Target, type-4 uracil-DNA glycosylase from Dethiobacter alkaliphilus: MVNNMRERILFDLLVPGSEKKRLQKPAKVFAPLPVVEQPQTIAALSKDVLDCAQCGLRSQATQVVFGEGNPDADLLFVGEAPGAEEDAQGRPFVGEAGKLLNKILAAAEISREEVYITNVVKCRPPKNRTPNPDEAAACSEHLQKQIALLKPRIVVCLGSLATQALIDPQARVSAVRGRWFTKDGLQMMATFHPAALLRDPSRKRPVWEDIQKIRDAYRLHS

Starting nanobody, numbered sequentially rather than by an antibody scheme: DVQLVESGGGLVQAGGSLRVSCAASGRTSSIKTMGWFRQAPGKEREFVAAIFLKKGHTYYADSVKGRFTISRDSAKNTVYLQMNSLKPEDTAVYYCAAGRILSFNTVTEAEKYDYWGQGTQVTVSS

Structure prediction before any mutation:
Amino acid sequence: MVNNMRERILFDLLVPGSEKKRLQKPAKVFAPLPVVEQPQTIAALSKDVLDCAQCGLRSQATQVVFGEGNPDADLLFVGEAPGAEEDAQGRPFVGEAGKLLNKILAAAEISREEVYITNVVKCRPPKNRTPNPDEAAACSEHLQKQIALLKPRIVVCLGSLATQALIDPQARVSAVRGRWFTKDGLQMMATFHPAALLRDPSRKRPVWEDIQKIRDAYRLHS
Amino acid sequence: DVQLVESGGGLVQAGGSLRVSCAASGRTSSIKTMGWFRQAPGKEREFVAAIFLKKGHTYYADSVKGRFTISRDSAKNTVYLQMNSLKPEDTAVYYCAAGRILSFNTVTEAEKYDYWGQGTQVTVSS
Repeated sequence: MVNNMRERILFDLLVPGSEKKRLQKPAKVFAPLPVVEQPQTIAALSKDVLDCAQCGLRSQATQVVFGEGNPDADLLFVGEAPGAEEDAQGRPFVGEAGKLLNKILAAAEISREEVYITNVVKCRPPKNRTPNPDEAAACSEHLQKQIALLKPRIVVCLGSLATQALIDPQARVSAVRGRWFTKDGLQMMATFHPAALLRDPSRKRPVWEDIQKIRDAYRLHS
Repeated sequence: DVQLVESGGGLVQAGGSLRVSCAASGRTSSIKTMGWFRQAPGKEREFVAAIFLKKGHTYYADSVKGRFTISRDSAKNTVYLQMNSLKPEDTAVYYCAAGRILSFNTVTEAEKYDYWGQGTQVTVSS
């Protein structure tokens, strides 16, 4: 697990300059100046991210994998990074781990089309290695903007990188999975990444327990 | 069980503006996305714009970005397409469409929409 960089990324990005400025009595303009371009939308953010070259992963990736799904979704899944099949198709979770995620959603009677799915890192690392801290830091601003625009009710962190980026940079997924966290008004739960289930089937039962809690919370307000 | 009725089409000079409307009635609680498609003579029906009704996210075809704006009323039963800076190539029959569950990946695919209006003609003279 890469703890120190995720802590800096998450908390630095979650300590907005606007909080300090909002607590001060600044010479606040009476109204924000008109934005020259259209208000930020998820579609506009996607276009900006597709052109991103903030870290070295872009030069070796086939394409950026922004995320996909229902922009009205209350349920957001966040994984680690694109693999080979995701890189080739430009879509998150379409390889073997993604197929397993689809089966998990189907068992919970949740359509993939009704949720939103993305990753912490949007470009495939060479040979599917774990993103290094600099790569994750460079990409994490996009994730924060996605969350701000999607405004989900529930965020599911799939695996260590997502858990550390969104919940607790010191956390081990095995220790915190299945617990609810409230961060910035969002309900969050960590569980094992589907790729970990492919390597260790004993993790299927814990993931199913977690998914049932997520399903029940999701349906309470659906 | 859902009916869609377009209105507001007509004839306008190039550079002008029009607003078309689509009113949904019937069992509208099942509708999650509404959008506009258009079909010019001799061409395939093409996506124009869509709005996701719960949170108001919008999506536009590249050919209309910056010129067209999709919006909805507070009851979320009527959508509008404000068309500015109109060009002769915008001339088409404009169709309202509605779907239950769509995503940004499927929102441009006409076959994913469950309900369709009769269409309203927009003609842009040069």

Every structure and binding outcome described here was computed, not measured.

## Trial 1: positions 53 and 54

Two CDR2 substitutions, L to Y at position 53 and K to Y at position 54, lowered computed binding relative to the starting design, the first reference. Binder L53 had made a backbone hydrogen bond to target D72, which Y53 only grazed. Binder Y54 kept its own bond to D72 but replaced the salt bridge to target D74 with packing and a hydrogen bond. Losing a positive charge beside these aspartates may have mattered, although the substitutions were not tested separately.

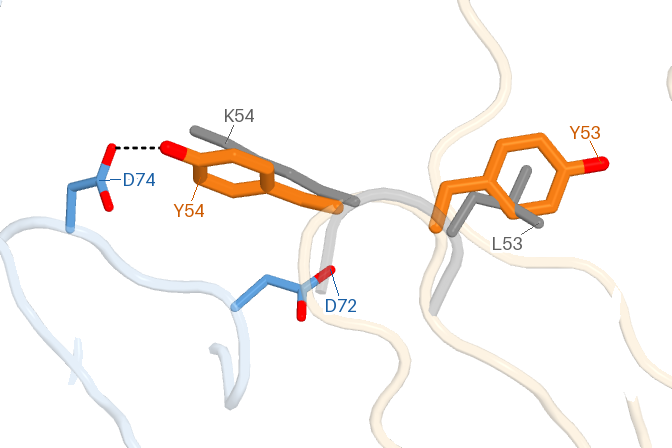
L to Y at position 53 and K to Y at position 54 near target D72 and D74, with the old binder laid onto the new pose (old side chains gray, new orange, target blue). These views use one predicted model apiece and draw its polar contacts as dashes; the text goes by what most predictions agree on, which may be fewer bonds.

## Trial 2: position 55

K to V at position 55 was predicted to be severely damaging. The lysine had formed a salt bridge with target D74 and hydrogen bonds to the target backbone at D72, A73, L150 and K151. The variant could not be placed reliably on the target, plausibly because valine has neither the reach nor the charged amino group to tie these loops together.

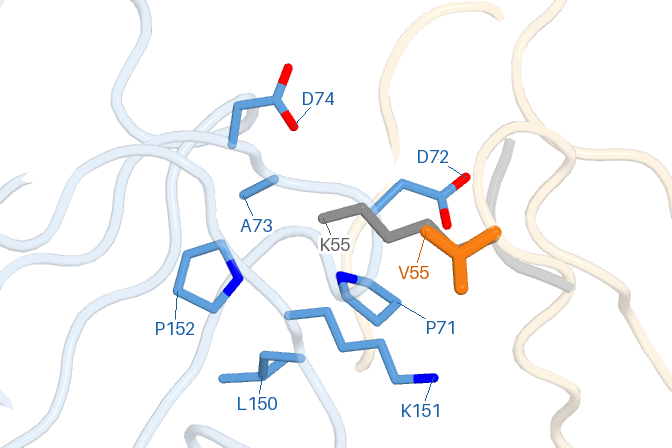
K to V at position 55, laid onto the earlier pose, near target D72, A73, D74, L150 and K151.

## Trial 3: position 52

With F to M at position 52, computed binding went down sharply. The phenylalanine had rested against target P71, and the methionine variant gave no dependable model of the complex. Aromatic rings stack well on proline, so a flexible side chain may be a poor replacement even when it is hydrophobic.

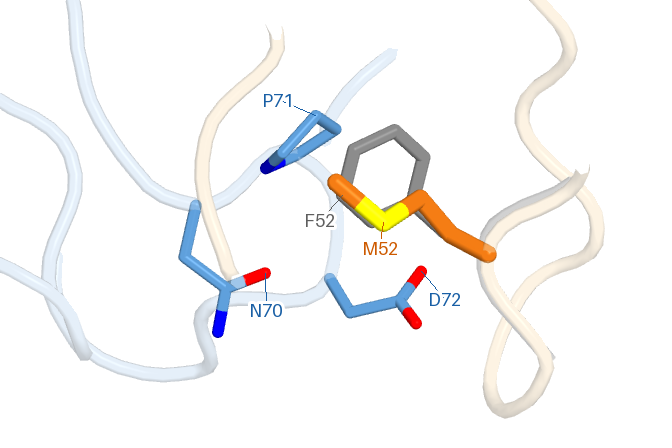
F to M at position 52 beside target N70, P71 and D72.

## Trial 4: positions 30 and 105

S to G at position 30 in CDR1, together with N to R at position 105 in CDR3, was predicted to be advantageous. Position 30 had no stable target contact in either form. Position 105 gave up a hydrogen bond to target E68 and brought a positive charge near target R91, which hardly explains a gain.

The benefit may have been indirect. Binder L102 took over from I101 against target E113, and gained packing and a backbone-to-backbone hydrogen bond with target N70. Neither substitution could be credited alone, and both entered the reference.

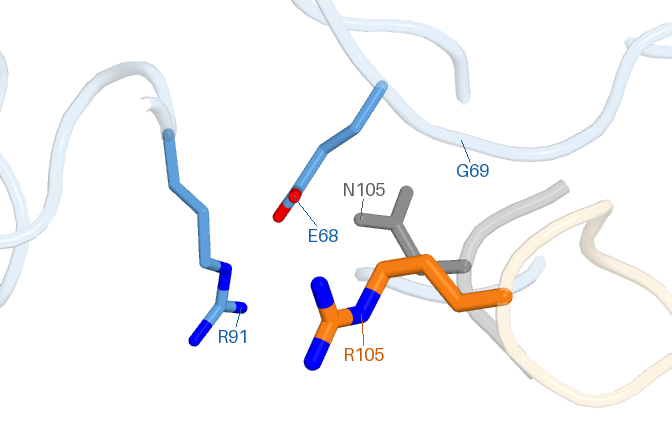
N to R at position 105 near target E68, G69 and R91.

## Trial 5: positions 54 and 105

Combining K to R at position 54 with R to I at position 105 sent computed binding far down. Binder R54 preserved the lysine's contacts with target D72 and D74, whereas I105 scarcely reached target E68 and R91. Packing was also lost between binder L102 and target N70, and between binder F104 and target A43. These CDR3 losses cast suspicion on the isoleucine without isolating it.

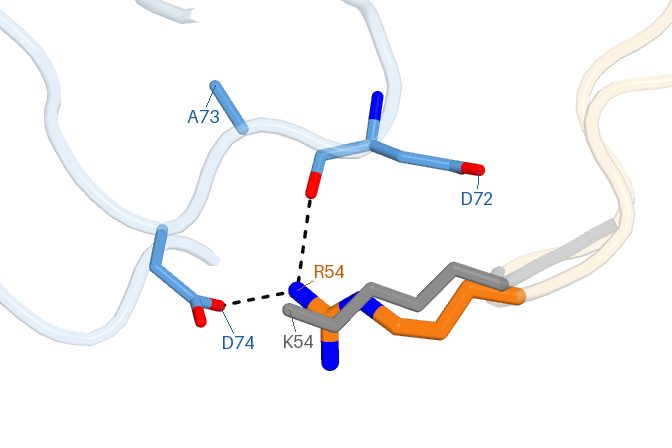
K to R at position 54 beside target D72, A73 and D74.

## Trial 6: position 102

L to F at position 102 was predicted to be damaging. The leucine had lain against target N70, E113 and E114, with a backbone hydrogen bond to N70. Phenylalanine lost that bond and the E114 contact, suggesting that the rigid ring fitted this surface less well.

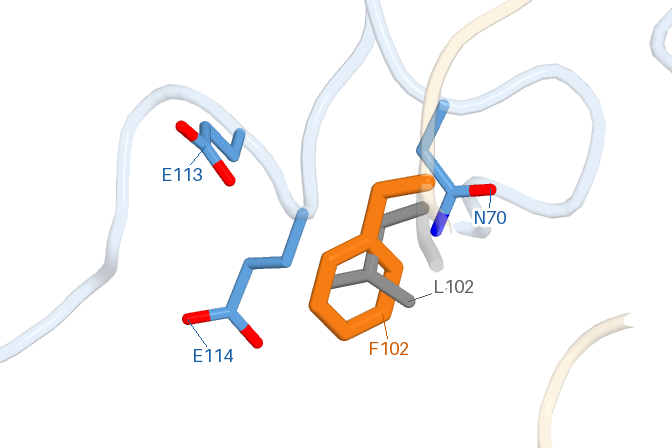
L to F at position 102 among target N70, E113 and E114.

## Trial 7: position 104

After F to E at position 104, computed binding went up. The ring had made nonpolar contacts with target I42, A43 and P71. Glutamate instead hydrogen-bonded to target Y116 and the backbone of target G69, and these directional bonds probably outweighed the lost packing. Binder Y59 also gained contact with target P71, and binder R105 with target E68, while binder L102 lost its bond to target N70. The variant became the reference.

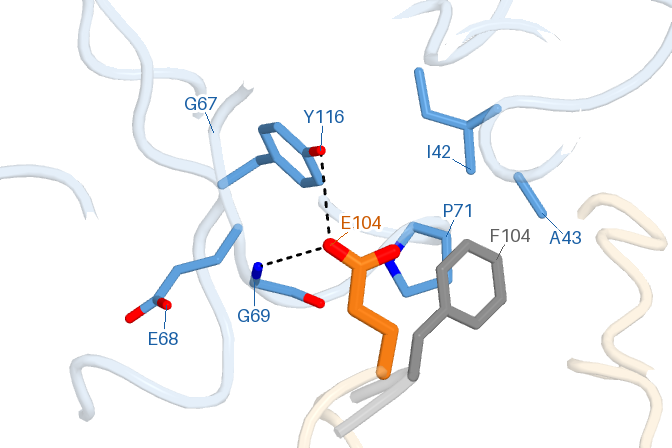
F to E at position 104 with target I42, A43, G69, P71 and Y116.

## Trial 8: position 106

T to Y at position 106 was predicted to be advantageous and was carried forward. Threonine had made no lasting contact, but tyrosine reached target E113, and binder S103 settled against target G69. The larger side chain appeared to extend the interface, as a ring can by lying along the carbon atoms of a glutamate.

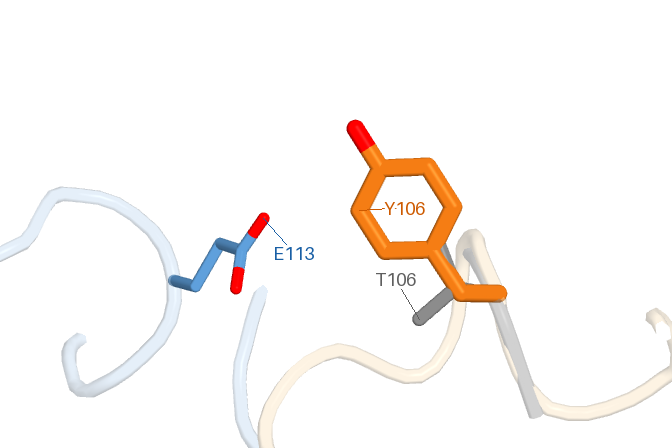
T to Y at position 106 beside target E113.

## Trial 9: position 103

S to N at position 103 left computed binding about level, and the reference stood. Asparagine retained serine's contacts with target G69 and E113 and added a hydrogen bond to E113. The pose shifted, however, bringing binder L102 against target N70 and taking binder Y106 off target E113. The gains and the loss may have cancelled.

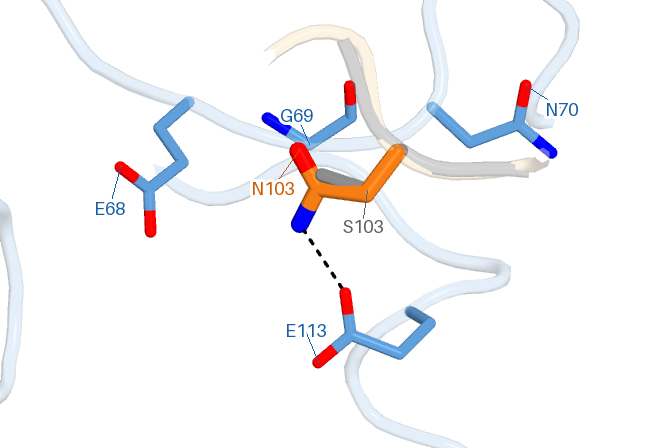
S to N at position 103 near target E68, G69, N70 and E113.

## Trial 10: position 110

A to E at position 110 was predicted to be tolerated, with no gain, and was not kept. Neither residue engaged the target consistently, so the added charge probably lay too far away to matter.

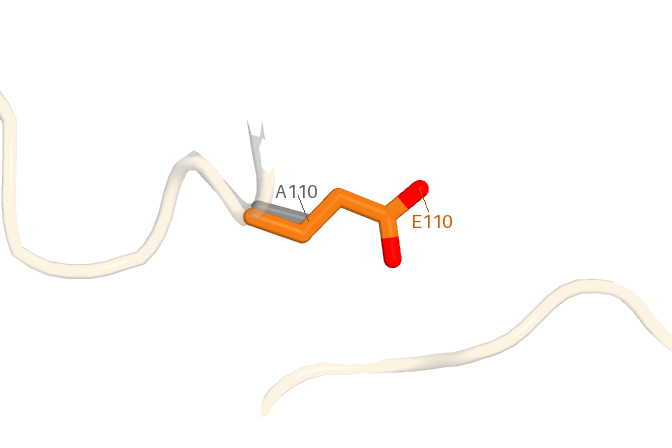
A to E at position 110, with no target residue close enough to draw.

## Trial 11: positions 100 and 109

With R to K at position 100 and E to L at position 109, computed binding hardly moved, and the reference was retained. Neither position had a stable target contact before or after. Binder H57 lost its packing against target L149, and binder S103 against target G69, at no evident cost.

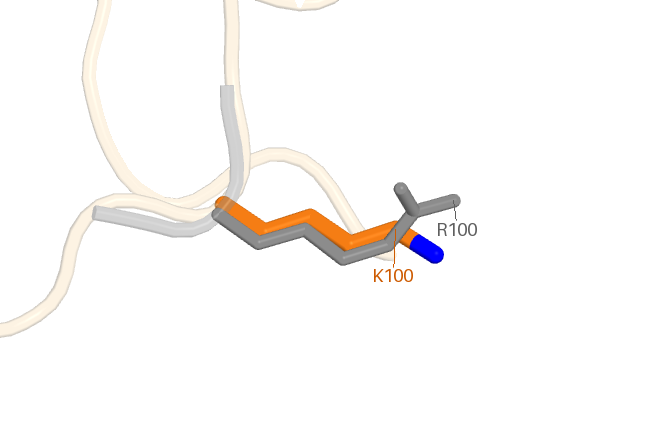
R to K at position 100, with no target residue within drawing range.

## Trial 12: position 101

I to L at position 101 was predicted to be neutral and was not adopted. Neither isomer held a contact with the target. The neighbouring binder L102 regained contact with target N70, without apparent benefit.

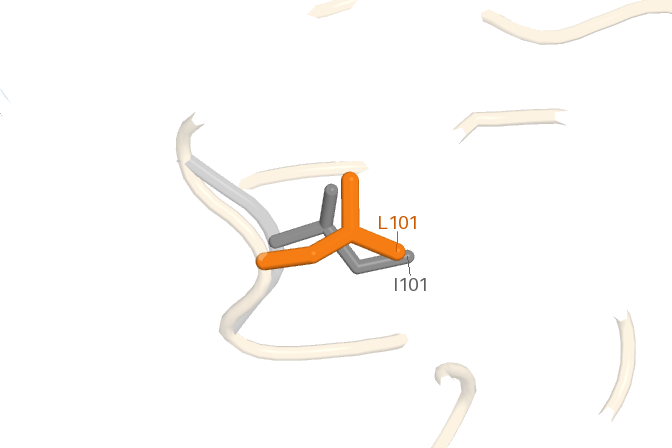
I to L at position 101, with no target residue near enough to show.

## Trial 13: positions 56 and 106

G to A at position 56 with Y to F at position 106 was predicted to be tolerated, leaving the reference unchanged. Position 56 only brushed target D72 in both forms. Binder F106 lay against target E113 as tyrosine had, suggesting that the ring mattered more than its hydroxyl.

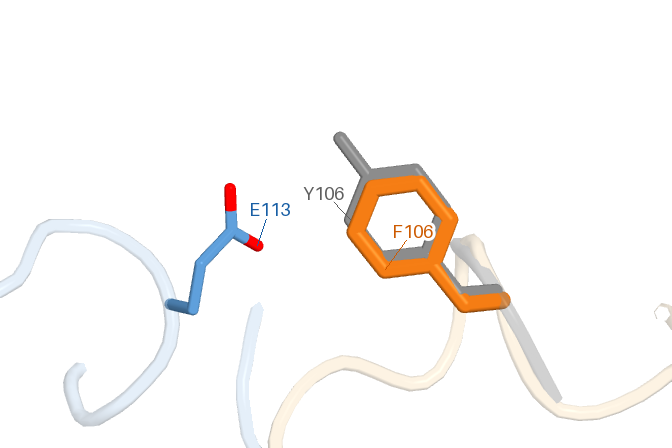
Y to F at position 106 beside target E113.

## Trial 14: position 105

R to D at position 105 drove computed binding steeply down. In this reference, the arginine touched target E68 and R91 and formed a salt bridge with E68, despite sharing a charge with R91. Aspartate lost these contacts and put a negative charge near E68, probably turning attraction into repulsion. A need to engage E68 would also fit the isoleucine result in trial 5.

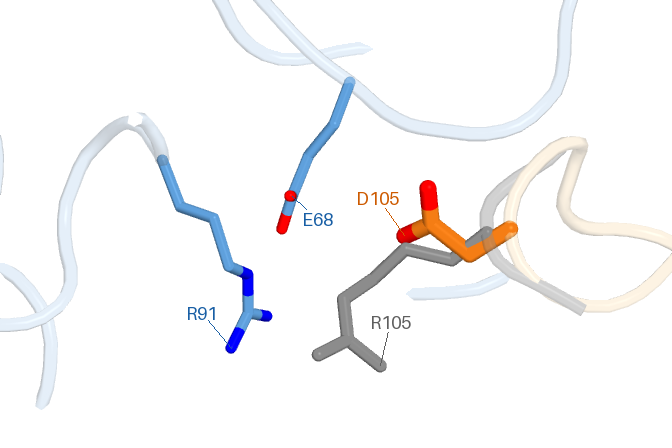
R to D at position 105 near target E68 and R91.

## Trial 15: positions 102 and 104

L to M at position 102 plus E to Y at position 104 was predicted to be strongly damaging. Methionine kept leucine's contacts and added packing and a backbone hydrogen bond with target N70. Tyrosine abandoned the bonds to target G69 and Y116 and lay against target I42, A43 and P71, as phenylalanine once had. Binder F52, Y59 and S103 also lost some packing. Trial 7 makes the missing glutamate the likelier cause, though methionine may have contributed.

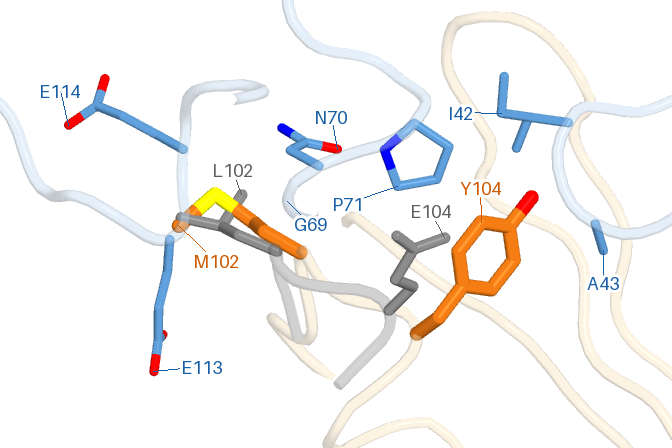
L to M at position 102 and E to Y at position 104 with target I42, A43, G69, N70, P71, E113 and E114.

## Trial 16: position 59

Y to I at position 59 brought computed binding down. The tyrosine had spanned target A43 and P71, whereas the shorter isoleucine only just reached A43. Binder E104 also lost its side-chain hydrogen bonds to target G69 and Y116, so this CDR2 ring may have helped to position CDR3.

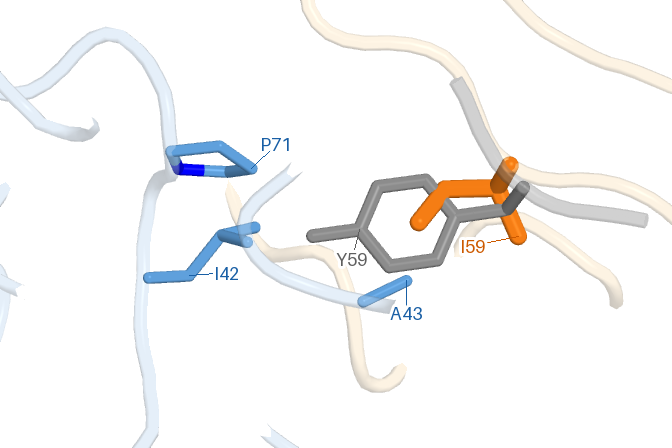
Y to I at position 59 near target I42, A43 and P71.

## Trial 17: position 102

L to F at position 102, now in a reference carrying E104 and Y106, was again predicted to be damaging. The ring kept the contacts with target E113 and E114 and added one with N70, so the contacts did not explain the result. Here there was no N70 hydrogen bond to lose, which makes poor shape fit a more plausible common cause for this trial and trial 6.

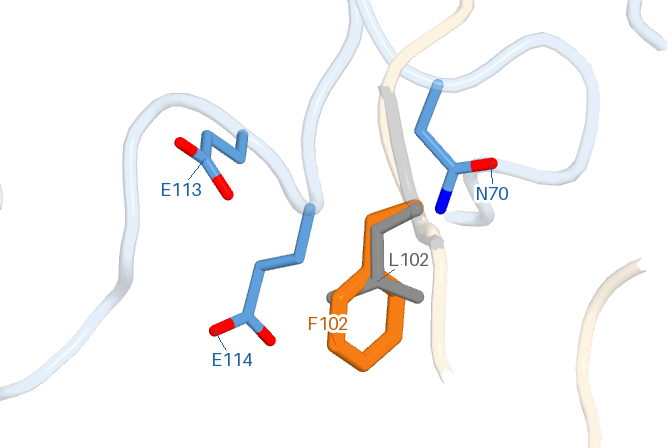
L to F at position 102 near target N70, E113 and E114, with the old binder laid onto the new pose.

## Final design and what the predictions favor

The best design came from trial 8 and carried S to G at position 30, F to E at position 104, N to R at position 105 and T to Y at position 106. Its computed binding was far above that of the start, and its interface was confidently modelled.

Final sequence: DVQLVESGGGLVQAGGSLRVSCAASGRTSGIKTMGWFRQAPGKEREFVAAIFLKKGHTYYADSVKGRFTISRDSAKNTVYLQMNSLKPEDTAVYYCAAGRILSERYVTEAEKYDYWGQGTQVTVSS

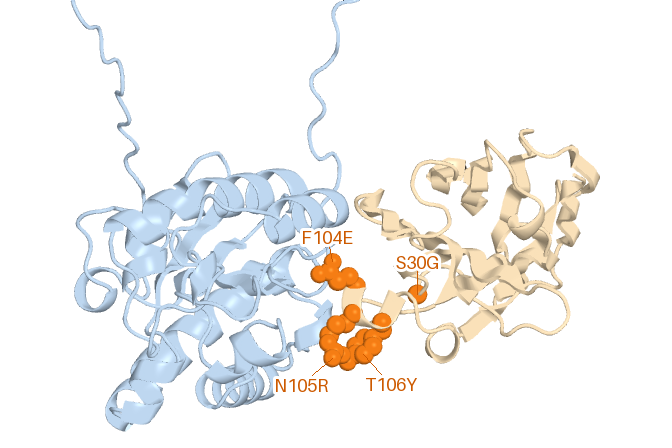
The final complex, with the target pale blue, the binder pale orange and side chains that differ from the start as orange spheres.

In CDR2, the predictions favor aromatic rings at binder positions 52 and 59 around target P71, and lysines at 54 and 55 facing target D72 and D74. Binder K55 also anchored the target backbone at L150 and K151. Binder H57 hydrogen-bonded to the target backbone at I42, P71 and L149, but was never varied.

In CDR3, they favor leucine at 102 against target E113 and E114, a small polar residue at 103, glutamate at 104 for target G69 and Y116, arginine at 105 for target E68, and an aromatic ring at 106 against target E113. Binder positions 56, 100, 101, 109 and 110 accepted the substitutions tried, without gain.

The predictions argue against removing the rings at binder positions 52 and 59, placing a short hydrophobic residue at 55, using an aromatic at 102 or 104, or putting an acid at 105.